# Minibinder design against an AHH domain-containing protein from Pseudoalteromonas

Target sequence: MRSVKFGLMAYSRYAASAEKATLEQLLEEKHRPQRMTRYMSATGAGKKPPNTATHAIVSGTHELAKAARKILAKFKIRIDDPANGVYLPKNGNYIPHPAMPDASNHAKIHTELYYLNITNQLALANTRSECALILQAIATSLQNGVYGY

Starting binder: SDIEEAVNFFNYLKGLYEKIRKLPSPKRKYSKEDLAEDIDVLISFAEKSIKKAETGADKSITAKELKTLKTIKSELKIIKKRLKKIPN

Here is the predicted structure of the unmutated complex.
Amino acid sequence: MRSVKFGLMAYSRYAASAEKATLEQLLEEKHRPQRMTRYMSATGAGKKPPNTATHAIVSGTHELAKAARKILAKFKIRIDDPANGVYLPKNGNYIPHPAMPDASNHAKIHTELYYLNITNQLALANTRSECALILQAIATSLQNGVYGY
Amino acid sequence: SDIEEAVNFFNYLKGLYEKIRKLPSPKRKYSKEDLAEDIDVLISFAEKSIKKAETGADKSITAKELKTLKTIKSELKIIKKRLKKIPN
Repeated sequence: MRSVKFGLMAYSRYAASAEKATLEQLLEEKHRPQRMTRYMSATGAGKKPPNTATHAIVSGTHELAKAARKILAKFKIRIDDPANGVYLPKNGNYIPHPAMPDASNHAKIHTELYYLNITNQLALANTRSECALILQAIATSLQNGVYGY
Repeated sequence: SDIEEAVNFFNYLKGLYEKIRKLPSPKRKYSKEDLAEDIDVLISFAEKSIKKAETGADKSITAKELKTLKTIKSELKIIKKRLKKIPN
């Protein structure tokens, strides 16, 4: 069982290492949902609710998310940074979810329109802070069931 | 205390190492990379705490606690080397 203290230290080391990574290293980094959950649990997203999935807003693997991954790498945001994460109900069996009653169904959002919307929104960012704010807005929209997919 | 938390975390990481050592890669719930990252976190904590104790920056760290921190650091470095030899 990890402590909050060591979880925060792990996140801090993970995020800080992005500044030293090459763009190639950032683009080649594999998404690990348990790592993302670890960092989200230690930061503002809090403990993962039962019957949810940890969703990577920018997919670590999908071919249609390649441009979005390049945007994250440009701004030194690693793929498992909590800024790229959001908890969503796993599937329709858990909707409405008690912790997020309006949230989108994780099992249904992985559409071509979703990937296009992510890329187009992130392309508007001119700074790392703007990129993070757009990711936060997408996360909020997904949890409120208003993100287009 | 922070040092008690470090001992608990050390014992937790040792347990995870034993699980990784015994399980084939596809069945692991906690990867070699995840464990290596957590080992580095605790080593860093131990190194900073040892430095504070030895320079006098933190006088609350007892001689016994200092010895414990040094043991944790040493054992974790060994575990990290062994972890690298385990197939992915």

All structures and changes in binding described here are computed, and none has been checked by experiment.

## 1. Binder positions 5, 29, 34 and 40

The first mutant has aspartate in place of Glu5, arginine in place of Lys29, histidine in place of Asp34 and glutamate in place of Asp40. The predicted outcome is a loss of binding against the starting design, which remains the reference (the best design so far).

In the reference, Asp34 on binder helix 2 forms salt bridges with the target's Arg32 and Arg38, while the other mutated residues only graze the target. The mutant has no reliable bound pose. Losing the negative charge at 34 is a plausible cause, though it is not tested alone.

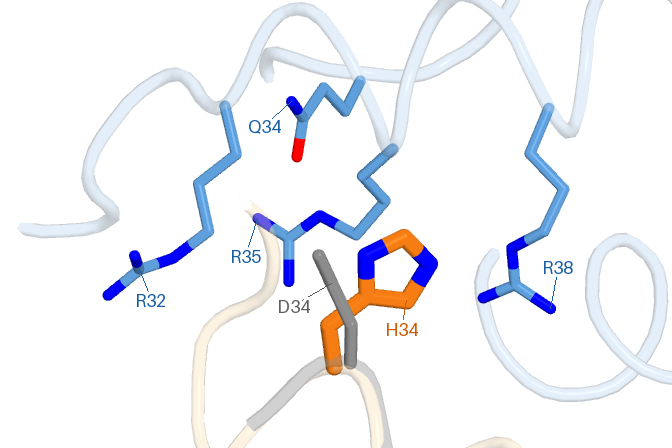
Histidine in place of Asp34 near target Arg32, Gln34, Arg35 and Arg38, with the old side chain gray, the new one orange and target residues blue. Here and below, any dashes link polar atoms that lie close in one sampled model; the discussion ignores those that don't recur across predictions.

## 2. Binder positions 5, 9, 30 and 45

With arginine in place of Glu5, methionine in place of Phe9, asparagine in place of Tyr30 and isoleucine in place of Phe45, modelled binding falls far below the reference.

Binder Phe9, on helix 1, rests against target Phe6. Binder Phe45, on helix 2, lies against target Lys5, Phe6 and Met9, and binder Tyr30 hydrogen-bonds to target Arg38. The mutant cannot be placed with confidence. Removing these aromatic rings may leave the target's hydrophobic patch poorly covered, but no single mutation can be blamed.

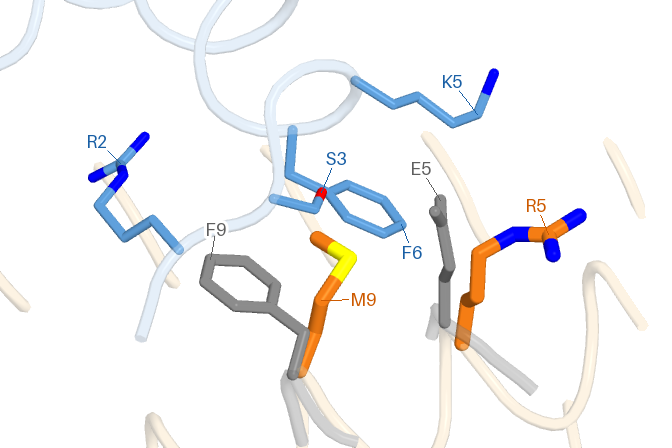
Arginine in place of Glu5 and methionine in place of Phe9, overlaid on the reference pose near target Arg2, Ser3, Lys5 and Phe6.

## 3. Binder positions 34, 37, 38 and 41

Computationally, a binder with glycine in place of Asp34, methionine in place of Glu37, glutamate in place of Asp38 and tyrosine in place of Val41 binds much less favorably than the reference.

All the original residues face the target from helix 2. Glu37 pairs with target Arg32, Arg35 and Arg38 and hydrogen-bonds to target Tyr39. Asp34 and Asp38 also pair with target Arg38, and Val41 nestles against the target's Phe6, Met9, Ala10 and Arg13. The mutant, which has no dependable pose, removes charge and adds bulk at once, and either could hurt.

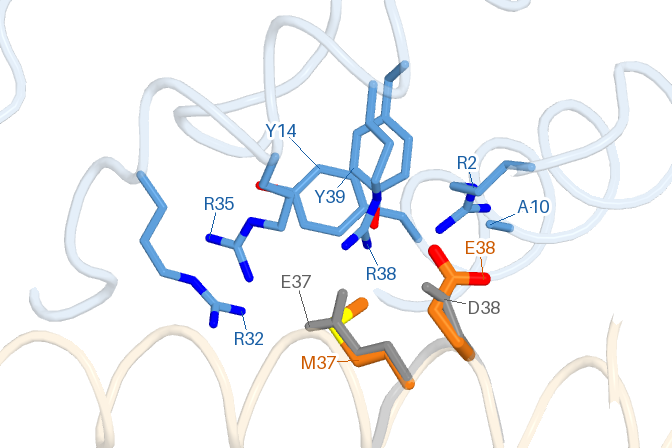
Methionine in place of Glu37 and glutamate in place of Asp38, overlaid on the reference pose near target Arg32, Arg35, Arg38 and Tyr39.

## 4. Binder position 38

Glutamate in place of Asp38, this time alone, probably makes a much worse binder.

Asp38 forms a salt bridge with target Arg38. Glutamate keeps the charge and adds just one methylene, yet no convincing complex emerges. This suggests that the carboxylate must sit at the distance from the helix that aspartate provides.

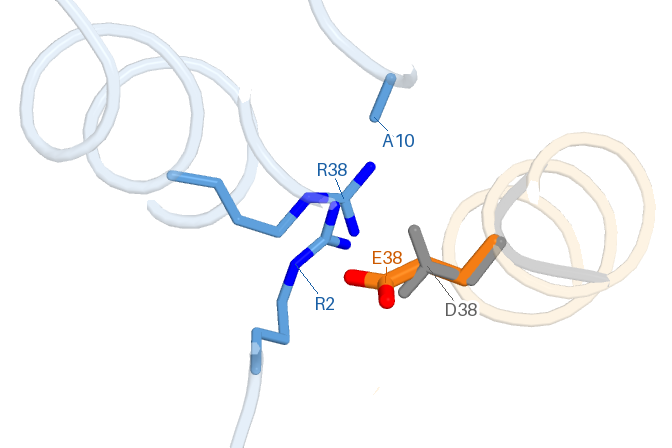
Glutamate in place of Asp38, overlaid on the reference pose near target Arg2, Ala10 and Arg38.

## 5. Binder position 78

Valine in place of Ile78 brings essentially no change in predicted engagement, and the reference stays.

Neither residue, on helix 3, keeps a contact with the target. Trimming a methyl group away from the interface appears to be tolerated.

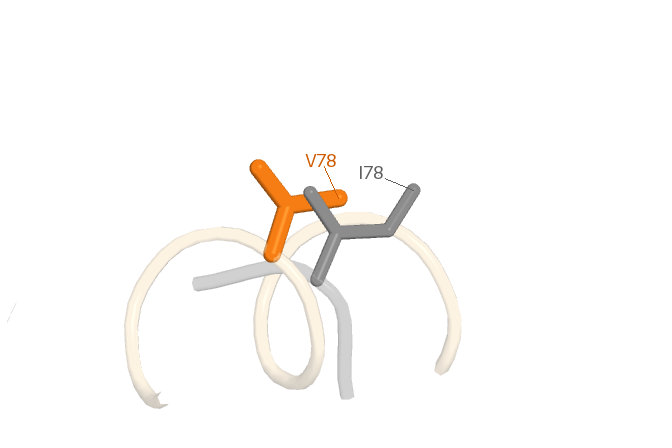
Valine in place of Ile78, with no target residue close enough to draw.

## 6. Binder position 33

With aspartate in place of Glu33, modelled binding moves neither up nor down, so the mutation is not kept.

Glu33, on helix 2, lies against target Arg32, and aspartate forms a salt bridge with it. Either acid seems to suit this spot, and a new salt bridge does not guarantee a gain.

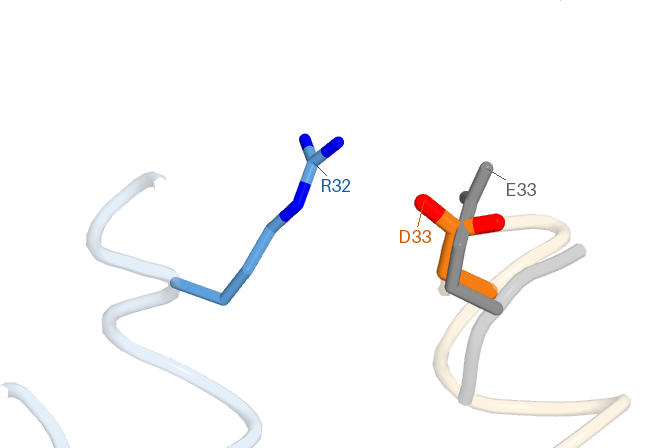
Aspartate in place of Glu33, beside target Arg32.

## 7. Binder positions 29, 31, 37 and 38

A mutant with histidine in place of Lys29, lysine in place of Ser31, aspartate in place of Glu37 and asparagine in place of Asp38 is computed to bind far less well than the reference.

Lys29 and Ser31 only skim the target, whereas Glu37 and Asp38 both pair with its Arg38. The mutant's pose is uncertain. Shortening one acid and neutralizing the other could disrupt that pairing, although their effects cannot be separated from the rest.

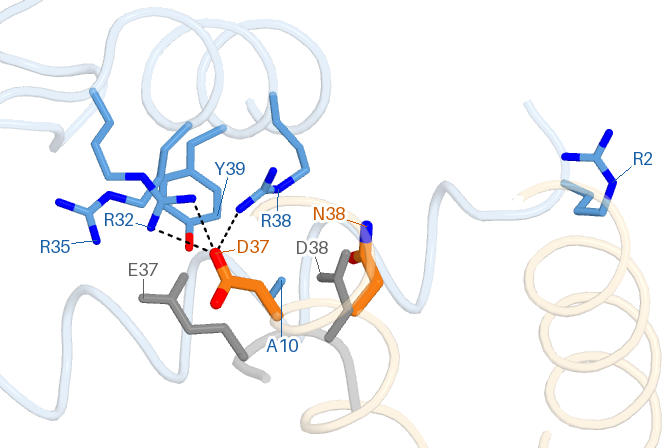
Aspartate in place of Glu37 and asparagine in place of Asp38, near target Arg32, Arg35, Arg38 and Tyr39.

## 8. Binder position 33

Arginine in place of Glu33 probably gives a worse binder than the reference.

The glutamate sits against target Arg32, and with arginine there the binder finds no well-defined pose. Since aspartate is tolerated, repulsion between like charges is a reasonable explanation.

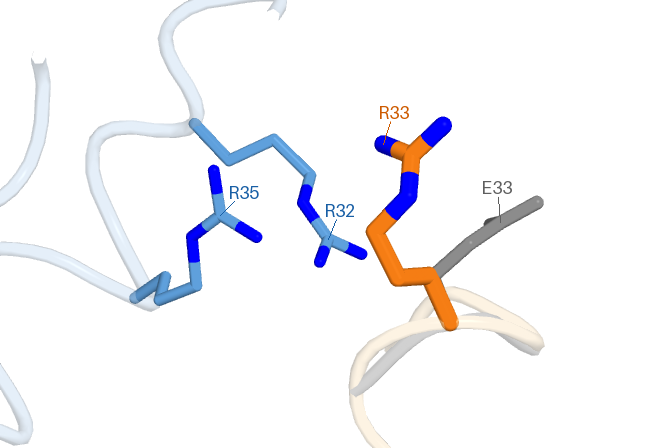
Arginine in place of Glu33, overlaid on the reference pose near target Arg32 and Arg35.

## 9. Binder position 38

The predicted outcome of serine in place of Asp38 is a loss of binding.

Serine cannot make the salt bridge to target Arg38, and the pose becomes unreliable. The setback is smaller than with glutamate, so the position seems to need both charge and fit, with extra length the costlier change.

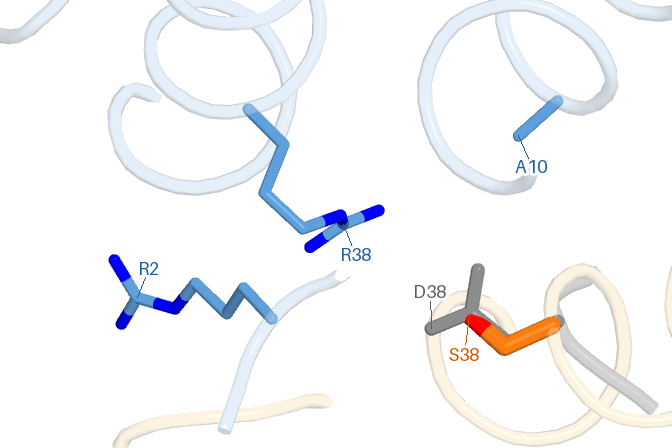
Serine in place of Asp38, near target Arg2, Ala10 and Arg38.

## 10. Binder position 41

With phenylalanine in place of Val41, modelled binding drops sharply.

Valine fits against Phe6, Met9, Ala10 and Arg13 on a target helix. Phenylalanine is also hydrophobic, but yields no trustworthy pose. The space is probably too tight for a ring, which is consistent with the tyrosine-bearing mutant 3.

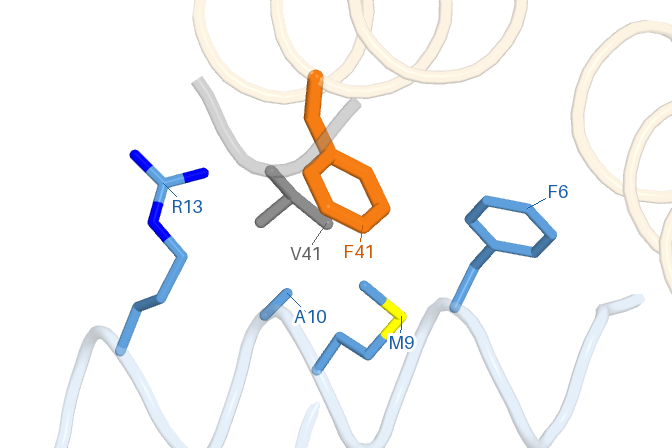
Phenylalanine in place of Val41, near target Phe6, Met9, Ala10 and Arg13.

## 11. Binder position 31

Computationally, the binder with glutamine in place of Ser31 binds far more favorably, and it becomes the reference.

Ser31, on helix 2, only brushes target Arg32, and glutamine holds no lasting target contact. Neighboring binder Tyr30, however, now lies against that arginine. The effect may be indirect, through the way this end of the helix settles, but the contacts do not explain its size.

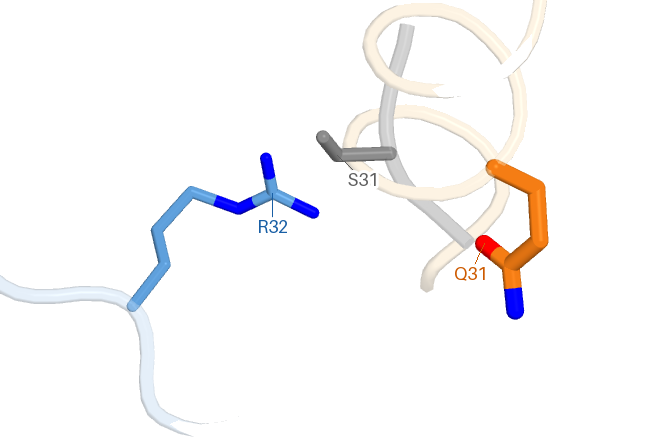
Glutamine in place of Ser31, near target Arg32.

## 12. Binder positions 9, 30, 33 and 42

Arginine in place of Phe9, phenylalanine in place of Tyr30, lysine in place of Glu33 and methionine in place of Leu42 together probably make a much worse binder than the Gln31 reference.

In that reference, Phe9 and Leu42 contact target Phe6, Tyr30 leans on target Arg32, and Glu33 forms a salt bridge with the same arginine. The mutant has no credible pose. Lysine at 33 echoes the charge reversal of mutant 8, and arginine at 9 puts a charge on a hydrophobic contact, but neither is isolated here.

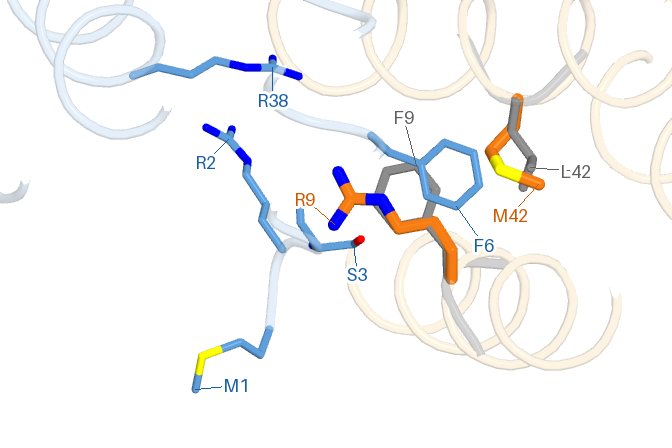
Arginine in place of Phe9 and methionine in place of Leu42, overlaid on the reference pose near target Arg2, Phe6 and Arg38.

## 13. Binder position 12

Lysine in place of Tyr12 improves predicted engagement and is carried forward alongside Gln31.

Both side chains, on helix 1, lie against target Met1. Elsewhere, binder Asp34 gains a salt bridge with target Arg38, while binder Val41 loses touch with target Arg13. A small shift in the binder's seating may account for the gain, as the lysine itself finds no new partner.

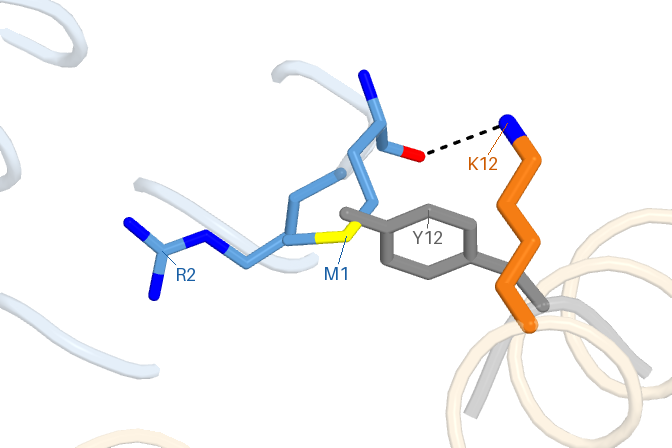
Lysine in place of Tyr12, near target Met1 and Arg2.

## 14. Binder positions 33, 37, 38 and 40

With glutamine in place of Glu33, asparagine in place of Glu37, glutamate in place of Asp38 and glutamate in place of Asp40, modelled binding moves steeply downward.

In the reference, Glu33 pairs with target Arg32, Glu37 with target Arg38 and Tyr39, and Asp38 with target Arg2 and Arg38. Asp40 is peripheral. The mutant cannot be positioned reliably. Glutamate at 38 is very damaging by itself in mutant 4, so this result says little about the other mutations.

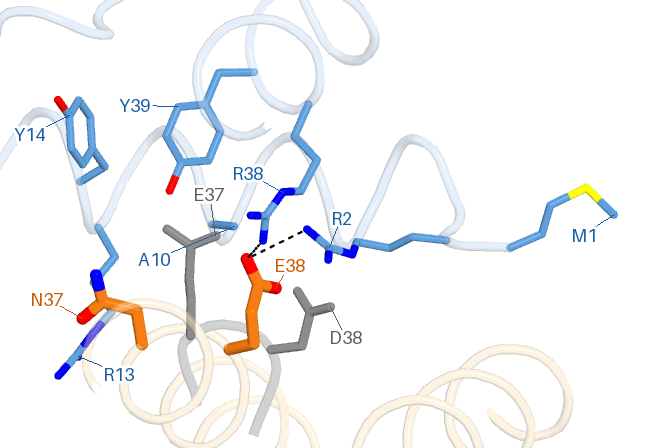
Asparagine in place of Glu37 and glutamate in place of Asp38, near target Arg2, Arg38 and Tyr39.

## 15. Binder position 30

The binder with histidine in place of Tyr30 is computed to bind comparably to the reference, which is retained.

Tyr30 rests on target Arg32 and shares a backbone hydrogen bond with it. Histidine keeps the packing without that bond, and binder Glu5 gains a hydrogen bond to target Ser3. A smaller ring appears to be enough here.

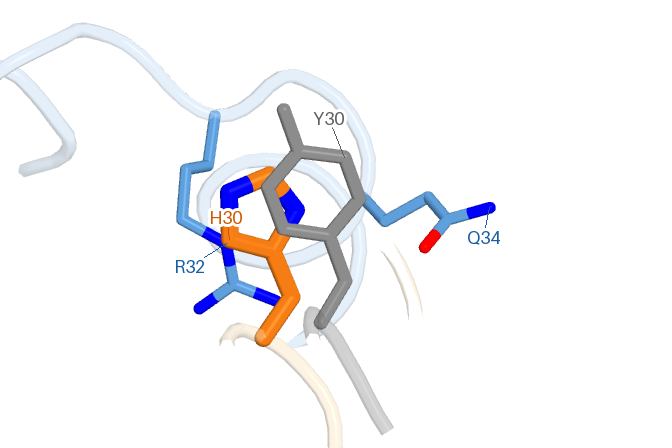
Histidine in place of Tyr30, near target Arg32 and Gln34.

## 16. Binder positions 16, 30, 31 and 65

Alanine in place of Leu16, histidine in place of Tyr30, alanine in place of Gln31 and aspartate in place of Glu65 probably make a better binder, and this mutant becomes the reference.

His30 again lies against target Arg32. Gln31 only grazes target Gln34, and alanine makes no persistent contact. Positions 16 (helix 1) and 65 (helix 3) have no steady target contacts before or after. Histidine alone is neutral, so the gain presumably involves the other mutations, but the contacts do not show how.

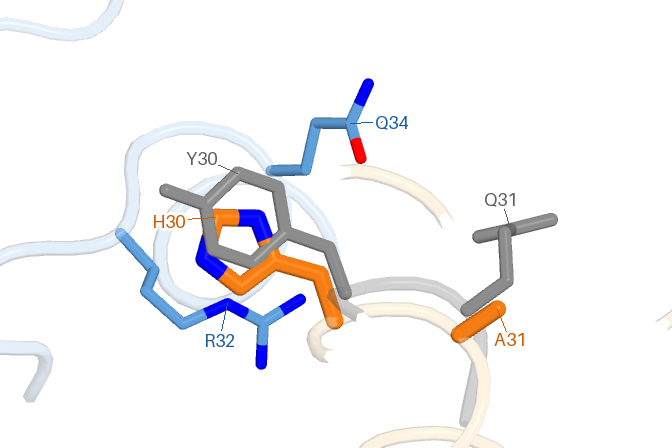
Histidine in place of Tyr30 and alanine in place of Gln31, near target Arg32 and Gln34.

## Final design

Mutant 16 is the best overall, with a confidently modelled interface and far better predicted binding than the start. It carries Lys12, Ala16, His30, Ala31 and Asp65.

Final binder: SDIEEAVNFFNKLKGAYEKIRKLPSPKRKHAKEDLAEDIDVLISFAEKSIKKAETGADKSITAKDLKTLKTIKSELKIIKKRLKKIPN

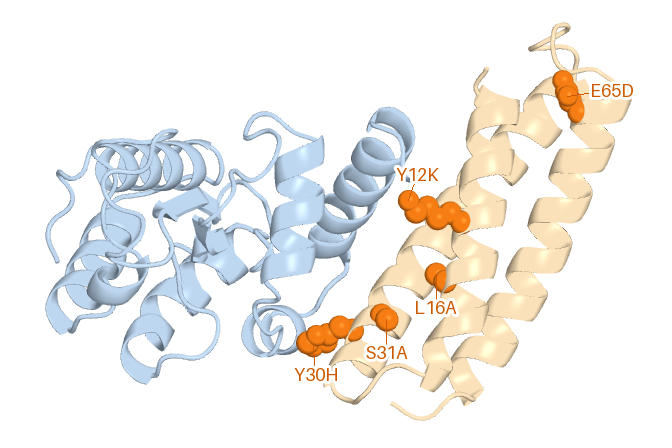
The whole final complex, with the target pale blue, the binder pale orange and side chains that differ from the start as orange spheres.

## What the target wants

The predictions favor an acidic face on binder helix 2 against the target's arginines. Glu33 and Asp34 meet target Arg32, while Asp34, Glu37 and Asp38 gather around target Arg38. Glu37 also hydrogen-bonds to target Tyr39, and Asp38 reaches target Arg2. Position 38 prefers aspartate to glutamate or serine, position 33 accepts either acid, and tyrosine or histidine at 30 can cover target Arg32.

They also favor close hydrophobic packing around target Phe6, Met9 and Ala10, supplied by binder Phe9, Leu42, Phe45 and a compact Val41. Only the size preference at 41 is tested alone. At the edge, binder Asp2 pairs with target Lys5, and binder Glu5 hydrogen-bonds to target Ser3.

The changes to avoid are a positive charge at binder position 33, a longer or uncharged side chain at 38 and an aromatic ring at 41. The predicted gains come from keeping the acidic and hydrophobic contacts while varying peripheral binder positions such as 12 and 31.